# Antibody variants against a thioredoxin fold domain-containing protein

The target was a thioredoxin fold domain-containing protein from Acytosteliaceae.

Target sequence: MAKQTLRITSTDQFESTVAQALATSDPVFVVFISTLNEDGIFWCPDCRVSDPVFKKAFDELENYCLVECAIQRDGYKGNPEHPYRTHPRIQLKGIPTLMSWKQDTQSKFAEDECGNFEKVSAFLKANL

Starting antibody Fv, numbered sequentially along each chain: VH: EVQLVESGGGLVQPGGSLRLSCAASGFTISSYRIHWVRQAPGKGLEWVASIRSSKGTTSYADSVKGRFTISADTSKNTAYLQMNSLRAEDTAVYYCARQSVVEVYGLFYRLIFYFDYWGQGTLVTVSS VL: DIQMTQSPSSLSASVGDRVTITCRASQSIDDGLAWYQQKPGKAPKLLIYSASKLQSGVPSRFSGSRSGTDFTLTISSLQPEDFATYYCQQVYGTLWTFGQGTKVEIK

Predicted structure:
Amino acid sequence: MAKQTLRITSTDQFESTVAQALATSDPVFVVFISTLNEDGIFWCPDCRVSDPVFKKAFDELENYCLVECAIQRDGYKGNPEHPYRTHPRIQLKGIPTLMSWKQDTQSKFAEDECGNFEKVSAFLKANL
Amino acid sequence: EVQLVESGGGLVQPGGSLRLSCAASGFTISSYRIHWVRQAPGKGLEWVASIRSSKGTTSYADSVKGRFTISADTSKNTAYLQMNSLRAEDTAVYYCARQSVVEVYGLFYRLIFYFDYWGQGTLVTVSS
Amino acid sequence: DIQMTQSPSSLSASVGDRVTITCRASQSIDDGLAWYQQKPGKAPKLLIYSASKLQSGVPSRFSGSRSGTDFTLTISSLQPEDFATYYCQQVYGTLWTFGQGTKVEIK
Repeated sequence: MAKQTLRITSTDQFESTVAQALATSDPVFVVFISTLNEDGIFWCPDCRVSDPVFKKAFDELENYCLVECAIQRDGYKGNPEHPYRTHPRIQLKGIPTLMSWKQDTQSKFAEDECGNFEKVSAFLKANL
Repeated sequence: EVQLVESGGGLVQPGGSLRLSCAASGFTISSYRIHWVRQAPGKGLEWVASIRSSKGTTSYADSVKGRFTISADTSKNTAYLQMNSLRAEDTAVYYCARQSVVEVYGLFYRLIFYFDYWGQGTLVTVSS
Repeated sequence: DIQMTQSPSSLSASVGDRVTITCRASQSIDDGLAWYQQKPGKAPKLLIYSASKLQSGVPSRFSGSRSGTDFTLTISSLQPEDFATYYCQQVYGTLWTFGQGTKVEIK
């Protein structure tokens, strides 16, 4: 059992990927984060701020599976019908968003706090 | 073998113009961002300009904006720096450098940049 | 704009010494930092990319580390060929800013 990240770029991969994560790992976390722009950095500025915070917080854990859900700007910005926004267990309001994922339950970290290391670290530890 | 060769340096009067060339071999310049970096005598390195010729995107340091123009001719595999309205403080060795990228599959998918190959430099002296 | 503050500006050391050079970024740049070595009359040569990764062909006595916005280049046992000037560079933002350099000289 080790640290791993499963990476998806299409919303239709979400269900199969989290099922795979749950079958092989505990705990399972999900992060909704932007893709990279032409300059190779996250197109979402909040994702740029949160990236080093997430890296530091996840480095404290010994074991996990993270599902990275990369979101392209096209098809997401200004689209209330984006599959992650309408998904009953996700209901995405913004990125980045951090979640803990279980078979029948989930917990969502406050998205406007993803730049706060102490709060992110506490959320991860509470959901091991 | 990846190689960059600068040429076109020389002595020029204040207010004058000069065009530098950066001839590339062993790679196609349209696949990389190319940079000009200068070093005044006895001083450190100063980034000057960059171009991604495949996208036509350019950027400039504030100290040269409006006076210098970076360009590329992909048919000659060569980048250029057109320097106008030259000043004494533009006196430097001018290097061209290739920006390389590596994919990183860490917590999140990321790109890391670095200047992996540099030319030998060409001296520009701006003096009356 | 991202500023890179490099220290010291120069140091004197003997062969076999452990040498440490520091670079501080004015804002978060994650691991977007590279270290270069430059000998007199030569172009800079890449040593370390992504804050801590050794470029191919660079001796293992060189290492890089990061703590927040503070980056460190370490030479564990200085060799005669290591007397040079060292530069850090941020490669996270759009201006690709260099530190001012650290000259490592023979004591």

The structures and binding outcomes described here were all computed, and none was measured.

## Heavy-chain CDR-H3

Heavy-chain L107I ranked far worse than the starting design. The leucine had lain against target F54, K55 and F58 in a helix and Y64 and L66 in a strand, while its backbone hydrogen-bonded to target T5 and R7. The variant could not be placed reliably on the target. Isoleucine is similarly hydrophobic but branches next to the backbone, which may have suited this arrangement of the loop poorly.

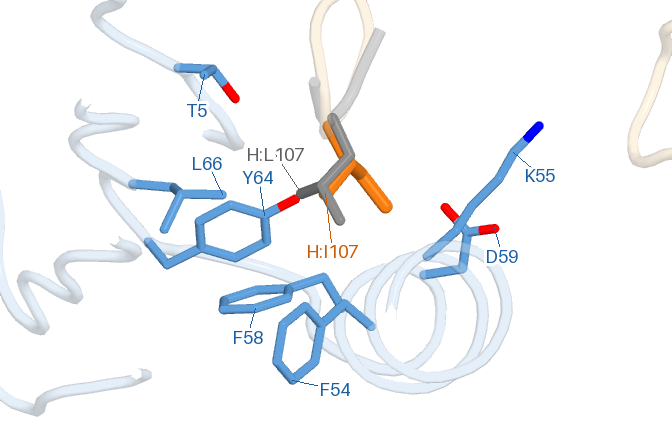
Heavy-chain L107I, with the old side chain in gray, the new one in orange, and target residues including T5, F54, F58 and Y64 in blue. These views use one predicted model apiece and draw its polar contacts as dashes; the discussion ignores those that don't recur across predictions.

Heavy-chain L107I+Y109A was also predicted to bind far more weakly than the start. Y109 had rested against target L36 and made a backbone hydrogen bond to target E68. Alanine could in principle keep that bond but lacks the ring. No dependable complex emerged, and because L107I was already damaging alone, the cost of Y109A could not be separated.

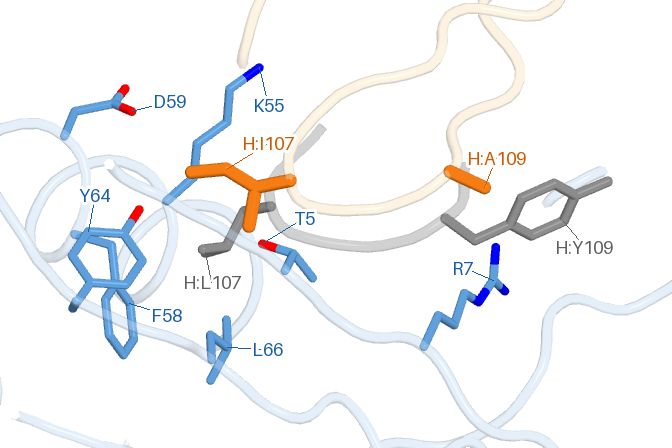
Heavy-chain L107I+Y109A near target T5, R7, F58 and L66.

Predicted binding was weaker with heavy-chain L111M, so the starting design was retained. L111 had touched L36 and G40 in a target loop, whereas the variant's placement was uncertain. The longer, more flexible methionine may have fitted this loop less snugly than leucine.

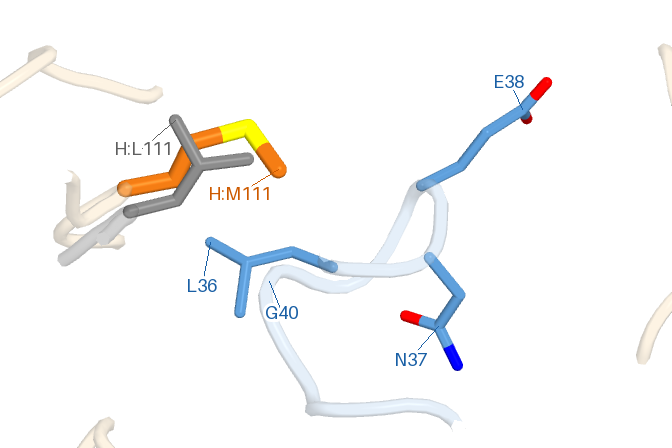
Heavy-chain L111M beside target L36, N37, E38 and G40.

## CDR-L3 and the neighboring CDR-H3

Light-chain Y92D ranked better and became the best design so far. The tyrosine in CDR-L3 had only grazed target I41 and R48, and the aspartate made no persistent contact. Elsewhere, heavy-chain F108 stopped touching target D51, and light-chain D30 no longer sat close to that same acidic residue. Relief of this charge repulsion may have helped, but the contacts at position 92 itself did not explain the gain.

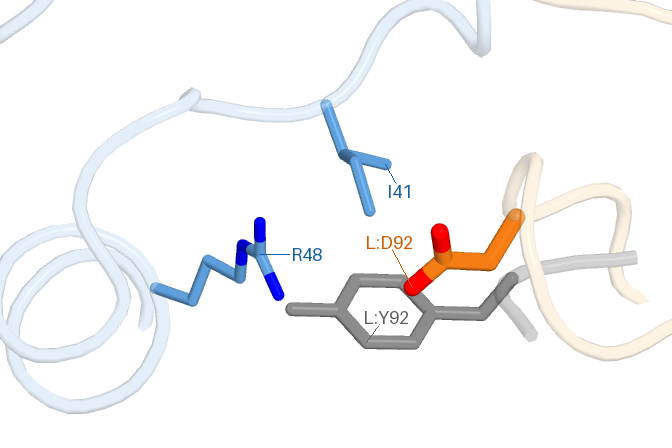
Light-chain Y92D with target I41 and R48.

Added to the Y92D design, heavy-chain R110H was predicted to diminish binding greatly. The arginine had leaned on target F42 and formed a salt bridge with target D51, although it also lay near the positive target K55. The histidine variant had no convincing binding geometry. Shorter and mostly uncharged, histidine probably gave up more in the salt bridge than it gained by easing repulsion.

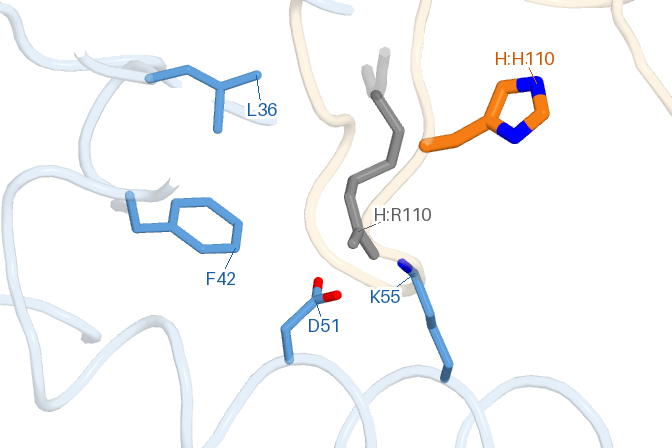
Heavy-chain R110H among target L36, F42, D51 and K55.

Heavy-chain L107I, now in the presence of light-chain Y92D, ranked far worse than the best design so far. The leucine had still held its backbone bonds to target T5 and R7 and its place in the hydrophobic patch around target F58. With isoleucine the complex was again unresolved, so Y92D had not made the branching acceptable.

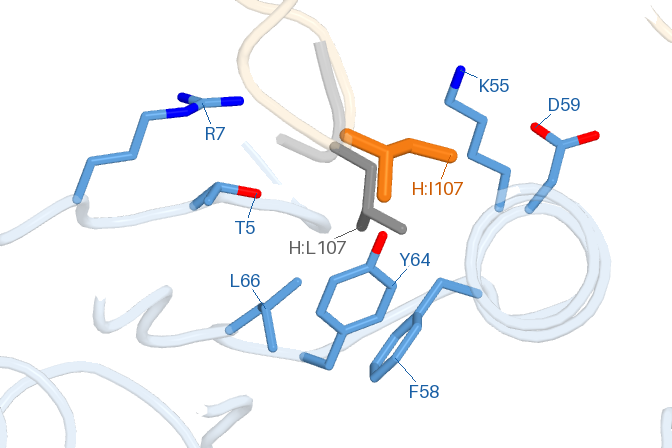
Heavy-chain L107I with target T5, R7, K55, F58 and Y64.

The light-chain G93W variant was expected to be a much weaker binder and was not kept. The glycine had only brushed target I41, and no trustworthy placement was found with tryptophan. The large ring may have lacked room in this arrangement of the complex.

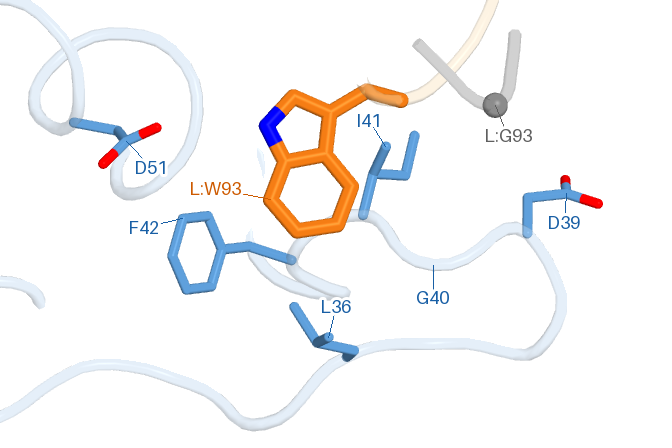
Light-chain G93W laid onto the earlier design's pose, near target D39, G40, I41 and F42.

## The target helix and the light-chain loops

Heavy-chain L107I + light-chain S28Y was predicted to bind more tightly, and both mutations were carried forward with Y92D. In CDR-L1, the serine had touched target P52 and K55. The tyrosine lay along the target helix at K55, K56 and D59 and hydrogen-bonded to D59, which also gained a salt bridge from light-chain framework residue R66. Heavy-chain I107 kept the backbone bond to target T5, lost the one to R7, and packed against only F58 and D59. Heavy-chain F108 exchanged target I33 and F42 for K55 and F58, and heavy-chain Y105 lost its backbone bond to target R7.

Since L107I alone had ranked far worse on the same background, S28Y made the difference, plausibly by anchoring a shifted arrangement that accommodated isoleucine. S28Y was not tried alone, so any benefit from the isoleucine remained unknown.

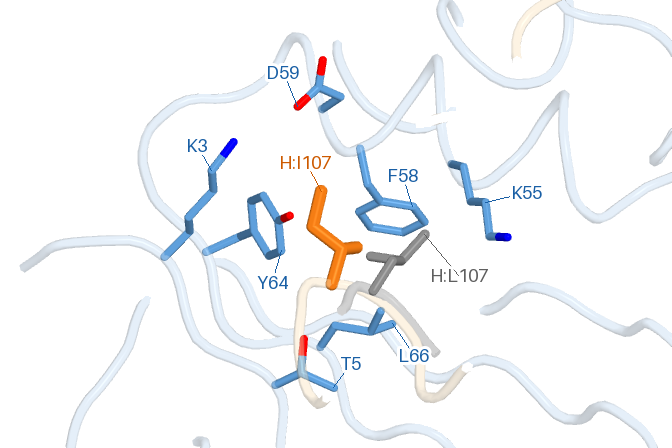
Heavy-chain L107I with target K3, T5, F58 and D59.

On this new background, light-chain G93W left predicted binding about the same and was not adopted. The glycine now had no lasting contact, and the tryptophan merely skimmed target R48. The contrast with its earlier result suggested that the shifted interface left room for the ring but offered it little to hold.

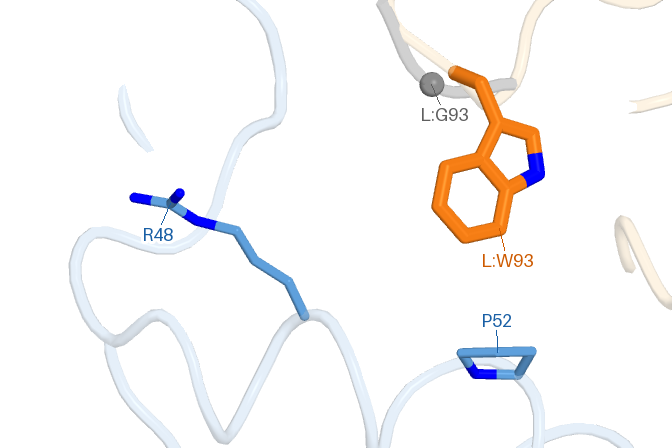
Light-chain G93W near target R48 and P52.

## Around the target's acidic loop

Heavy-chain R33I+T57R ranked far worse than the best design so far. R33 in CDR-H1 had formed a salt bridge with target D39, which T57 in CDR-H2 had scarcely reached. The variant had no well-defined position on the target. An arginine at 57 apparently could not stand in for the one removed at 33, although either mutation might have caused the harm.

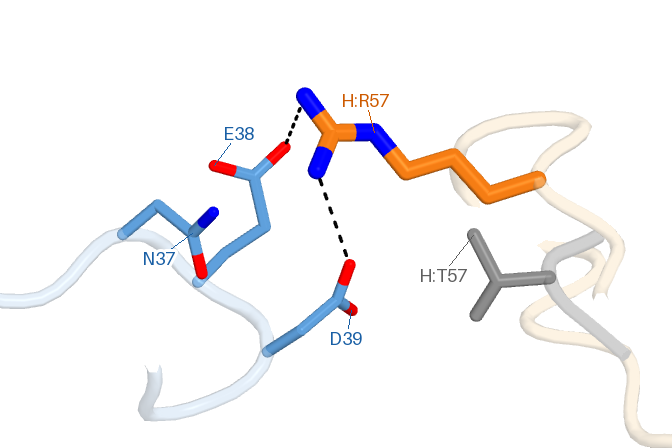
Heavy-chain T57R beside target N37, E38 and D39.

Predicted binding was much weaker with heavy-chain R52H+Y109Q. R52 had lain against target E38 and formed salt bridges with E38 and D39, while Y109 had covered target R7 and L36 and bonded to E68 through its backbone. No reliable complex was obtained. Histidine would be a poor partner for two carboxylates, and glutamine offers less packing surface than tyrosine, but the two effects were not separated.

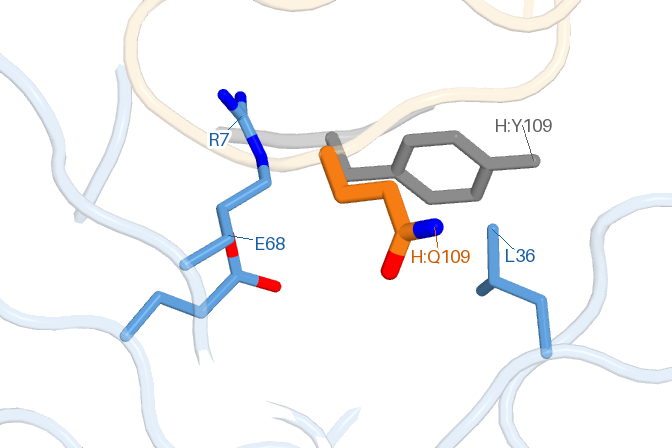
Heavy-chain Y109Q with target R7, L36 and E68.

Heavy-chain F113L + light-chain D92W was predicted to diminish binding sharply. F113 had rested on target D39. D92, by this stage, formed a salt bridge with target K55 while lying near the like-charged D51. The variant's contacts could not be established. Reduced cover of the acidic loop, a bulky neutral ring in place of the aspartate, or both could have been responsible.

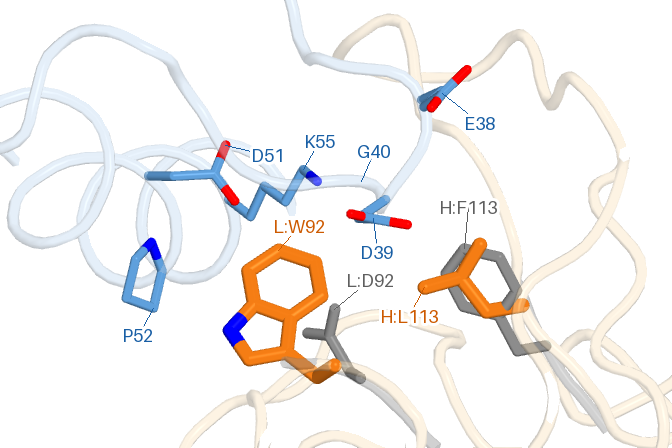
Heavy-chain F113L + light-chain D92W with target D39, G40, D51 and K55.

## The hydrophobic patch and its borders

Heavy-chain I107M ranked about level with the best design so far, and isoleucine stayed. Methionine preserved the backbone bond to target T5 and the contacts with F58 and D59, and it also reached Y64. Meanwhile, heavy-chain F108 lost its contact with target E68. The changes may have offset each other, and in this arrangement the position accepted either hydrophobic shape.

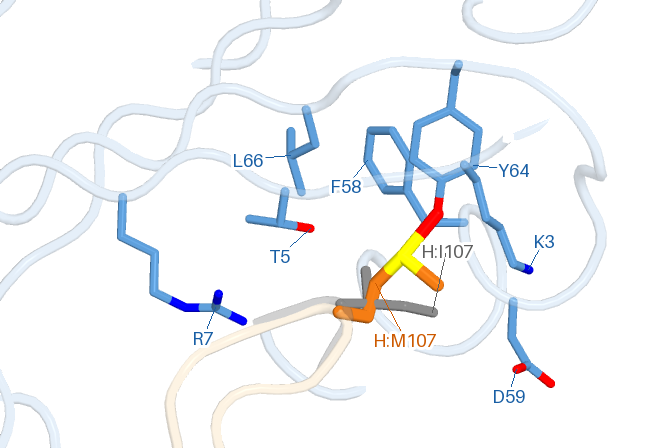
Heavy-chain I107M near target T5, F58, D59 and Y64.

Heavy-chain L111E + light-chain Y28F was expected to be a far weaker binder. L111 had sat against target E38 and G40, and Y28 had lain along the target helix with a hydrogen bond to D59. The variant could not be positioned with confidence. Glutamate would bring negative charge to an already acidic loop, and phenylalanine lacks the hydroxyl for a side-chain hydrogen bond. Both were plausible costs, and neither was tested alone.

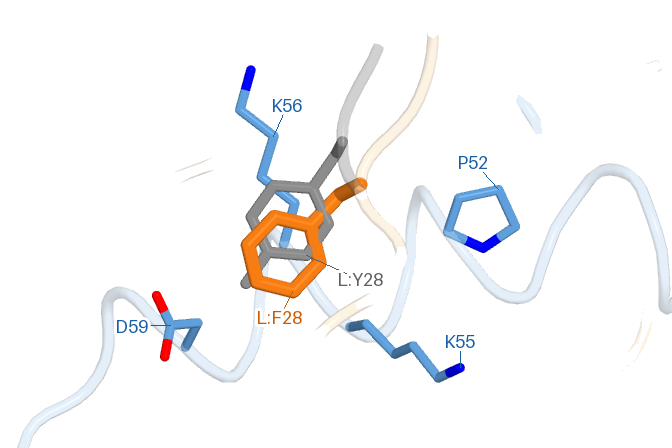
Light-chain Y28F beside target P52, K55, K56 and D59.

Light-chain D92Y, which restored the original residue, ranked far worse. It removed the carboxylate that had paired with target K55 near D51, and the resulting complex was poorly defined. This agreed with the earlier preference for aspartate over tyrosine. That preference had appeared before any salt bridge formed, however, so aromatic bulk may have mattered as much as charge.

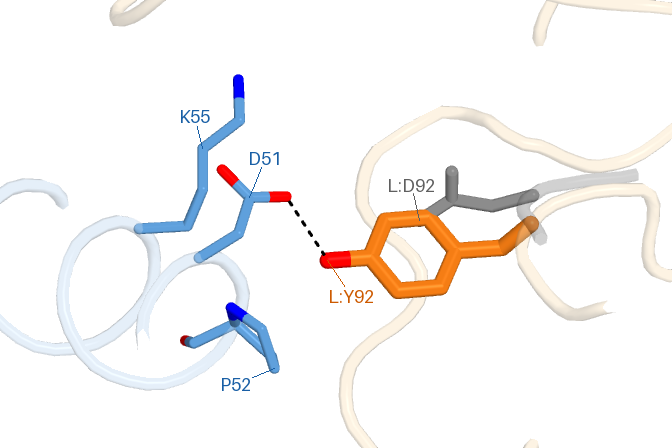
Light-chain D92Y with target D51, P52 and K55.

With heavy-chain F108T, the antibody was predicted to bind much more weakly. The phenylalanine had fitted between target helix residues F54, K55 and F58 and strand residues V31, L66 and E68. No credible placement remained with threonine, which was probably too small and polar to fill this largely hydrophobic site.

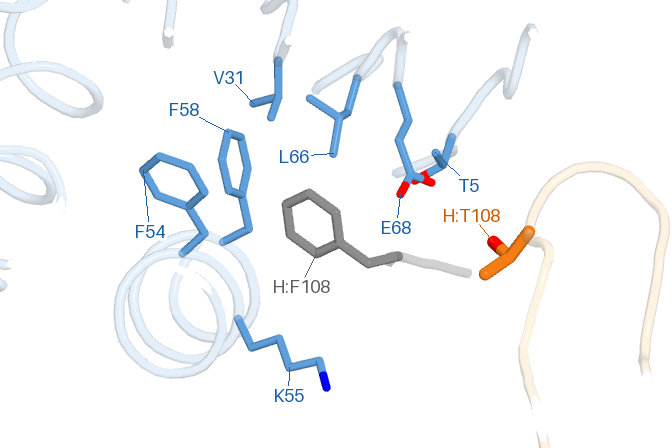
Heavy-chain F108T laid onto the earlier design's pose, among target V31, F54, F58 and L66.

## The light-chain CDR-L3 loop

Light-chain V91K was predicted to boost binding greatly and was kept. The valine had made no consistent contact, whereas the lysine hydrogen-bonded to the backbone of target D39. Its length and positive amine probably suited the acidic loop, although no salt bridge from it was seen. Neighboring light-chain D92 lost both its salt bridge with target K55 and its unfavorable proximity to D51, so that bridge was dispensable in this design.

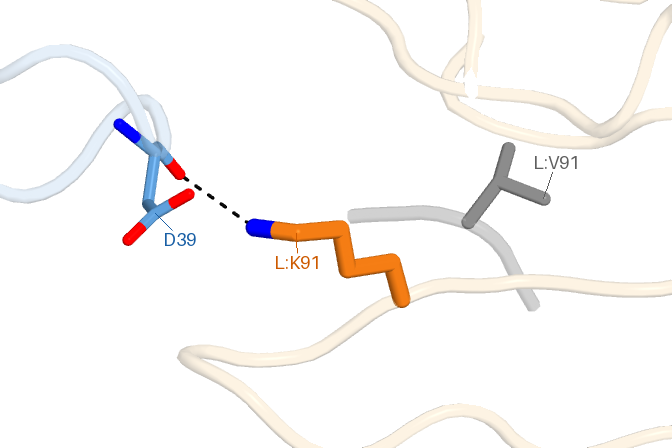
Light-chain V91K with target D39.

## The whole interface

The best design overall combined heavy-chain L107I with light-chain S28Y+V91K+Y92D. It ranked far better than the start, and its interface was predicted with confidence.

Final sequence: VH: EVQLVESGGGLVQPGGSLRLSCAASGFTISSYRIHWVRQAPGKGLEWVASIRSSKGTTSYADSVKGRFTISADTSKNTAYLQMNSLRAEDTAVYYCARQSVVEVYGIFYRLIFYFDYWGQGTLVTVSS VL: DIQMTQSPSSLSASVGDRVTITCRASQYIDDGLAWYQQKPGKAPKLLIYSASKLQSGVPSRFSGSRSGTDFTLTISSLQPEDFATYYCQQKDGTLWTFGQGTKVEIK

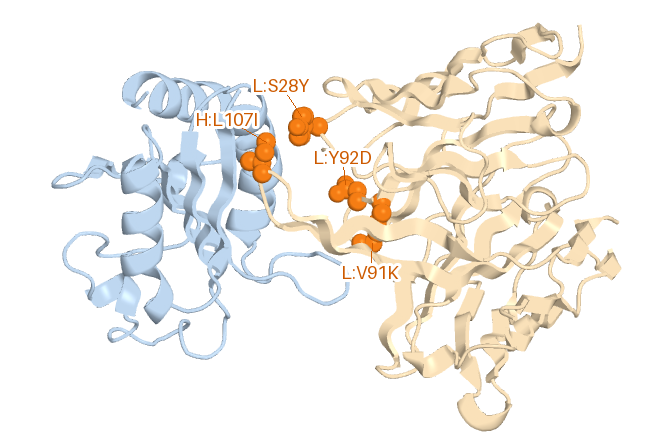
The whole final complex, with the target in pale blue, the binder in pale orange and side chains that differ from the start as orange spheres.

The predictions favored a hydrophobic CDR-H3 set between the target's helix and strands. Heavy-chain 108 called for a large nonpolar side chain such as phenylalanine, flanked by backbone hydrogen bonds from heavy-chain 107 and 109 to target T5 and E68. Isoleucine and methionine served about equally at 107 once light-chain Y28 was present, but without it leucine was far better than isoleucine. On the helix, the favored design used that tyrosine for both packing and hydrogen bonding, with light-chain R66 pairing with target D59.

At the target's acidic loop, the predictions favored positive side chains around E38 and D39, supplied by heavy-chain R33, R52 and K55 and light-chain K91. Heavy-chain L111 and F113 added nonpolar cover. Of these six positions, only light-chain 91 and heavy-chain 111 were mutated singly, so the case for the others rested on contacts and, where available, paired mutations.

Changes to avoid included a small polar residue at heavy-chain 108, methionine at heavy-chain 111, aromatic bulk at light-chain 92, and combinations that removed heavy-chain R33 or R52 or brought an acid to the acidic loop. Histidine at heavy-chain 110 was disfavored while the arginine paired with target D51, although that contact was absent from the final interface. Tryptophan at light-chain 93 was at best neutral, and its predicted effect, like that of heavy-chain L107I, depended on the rest of the design.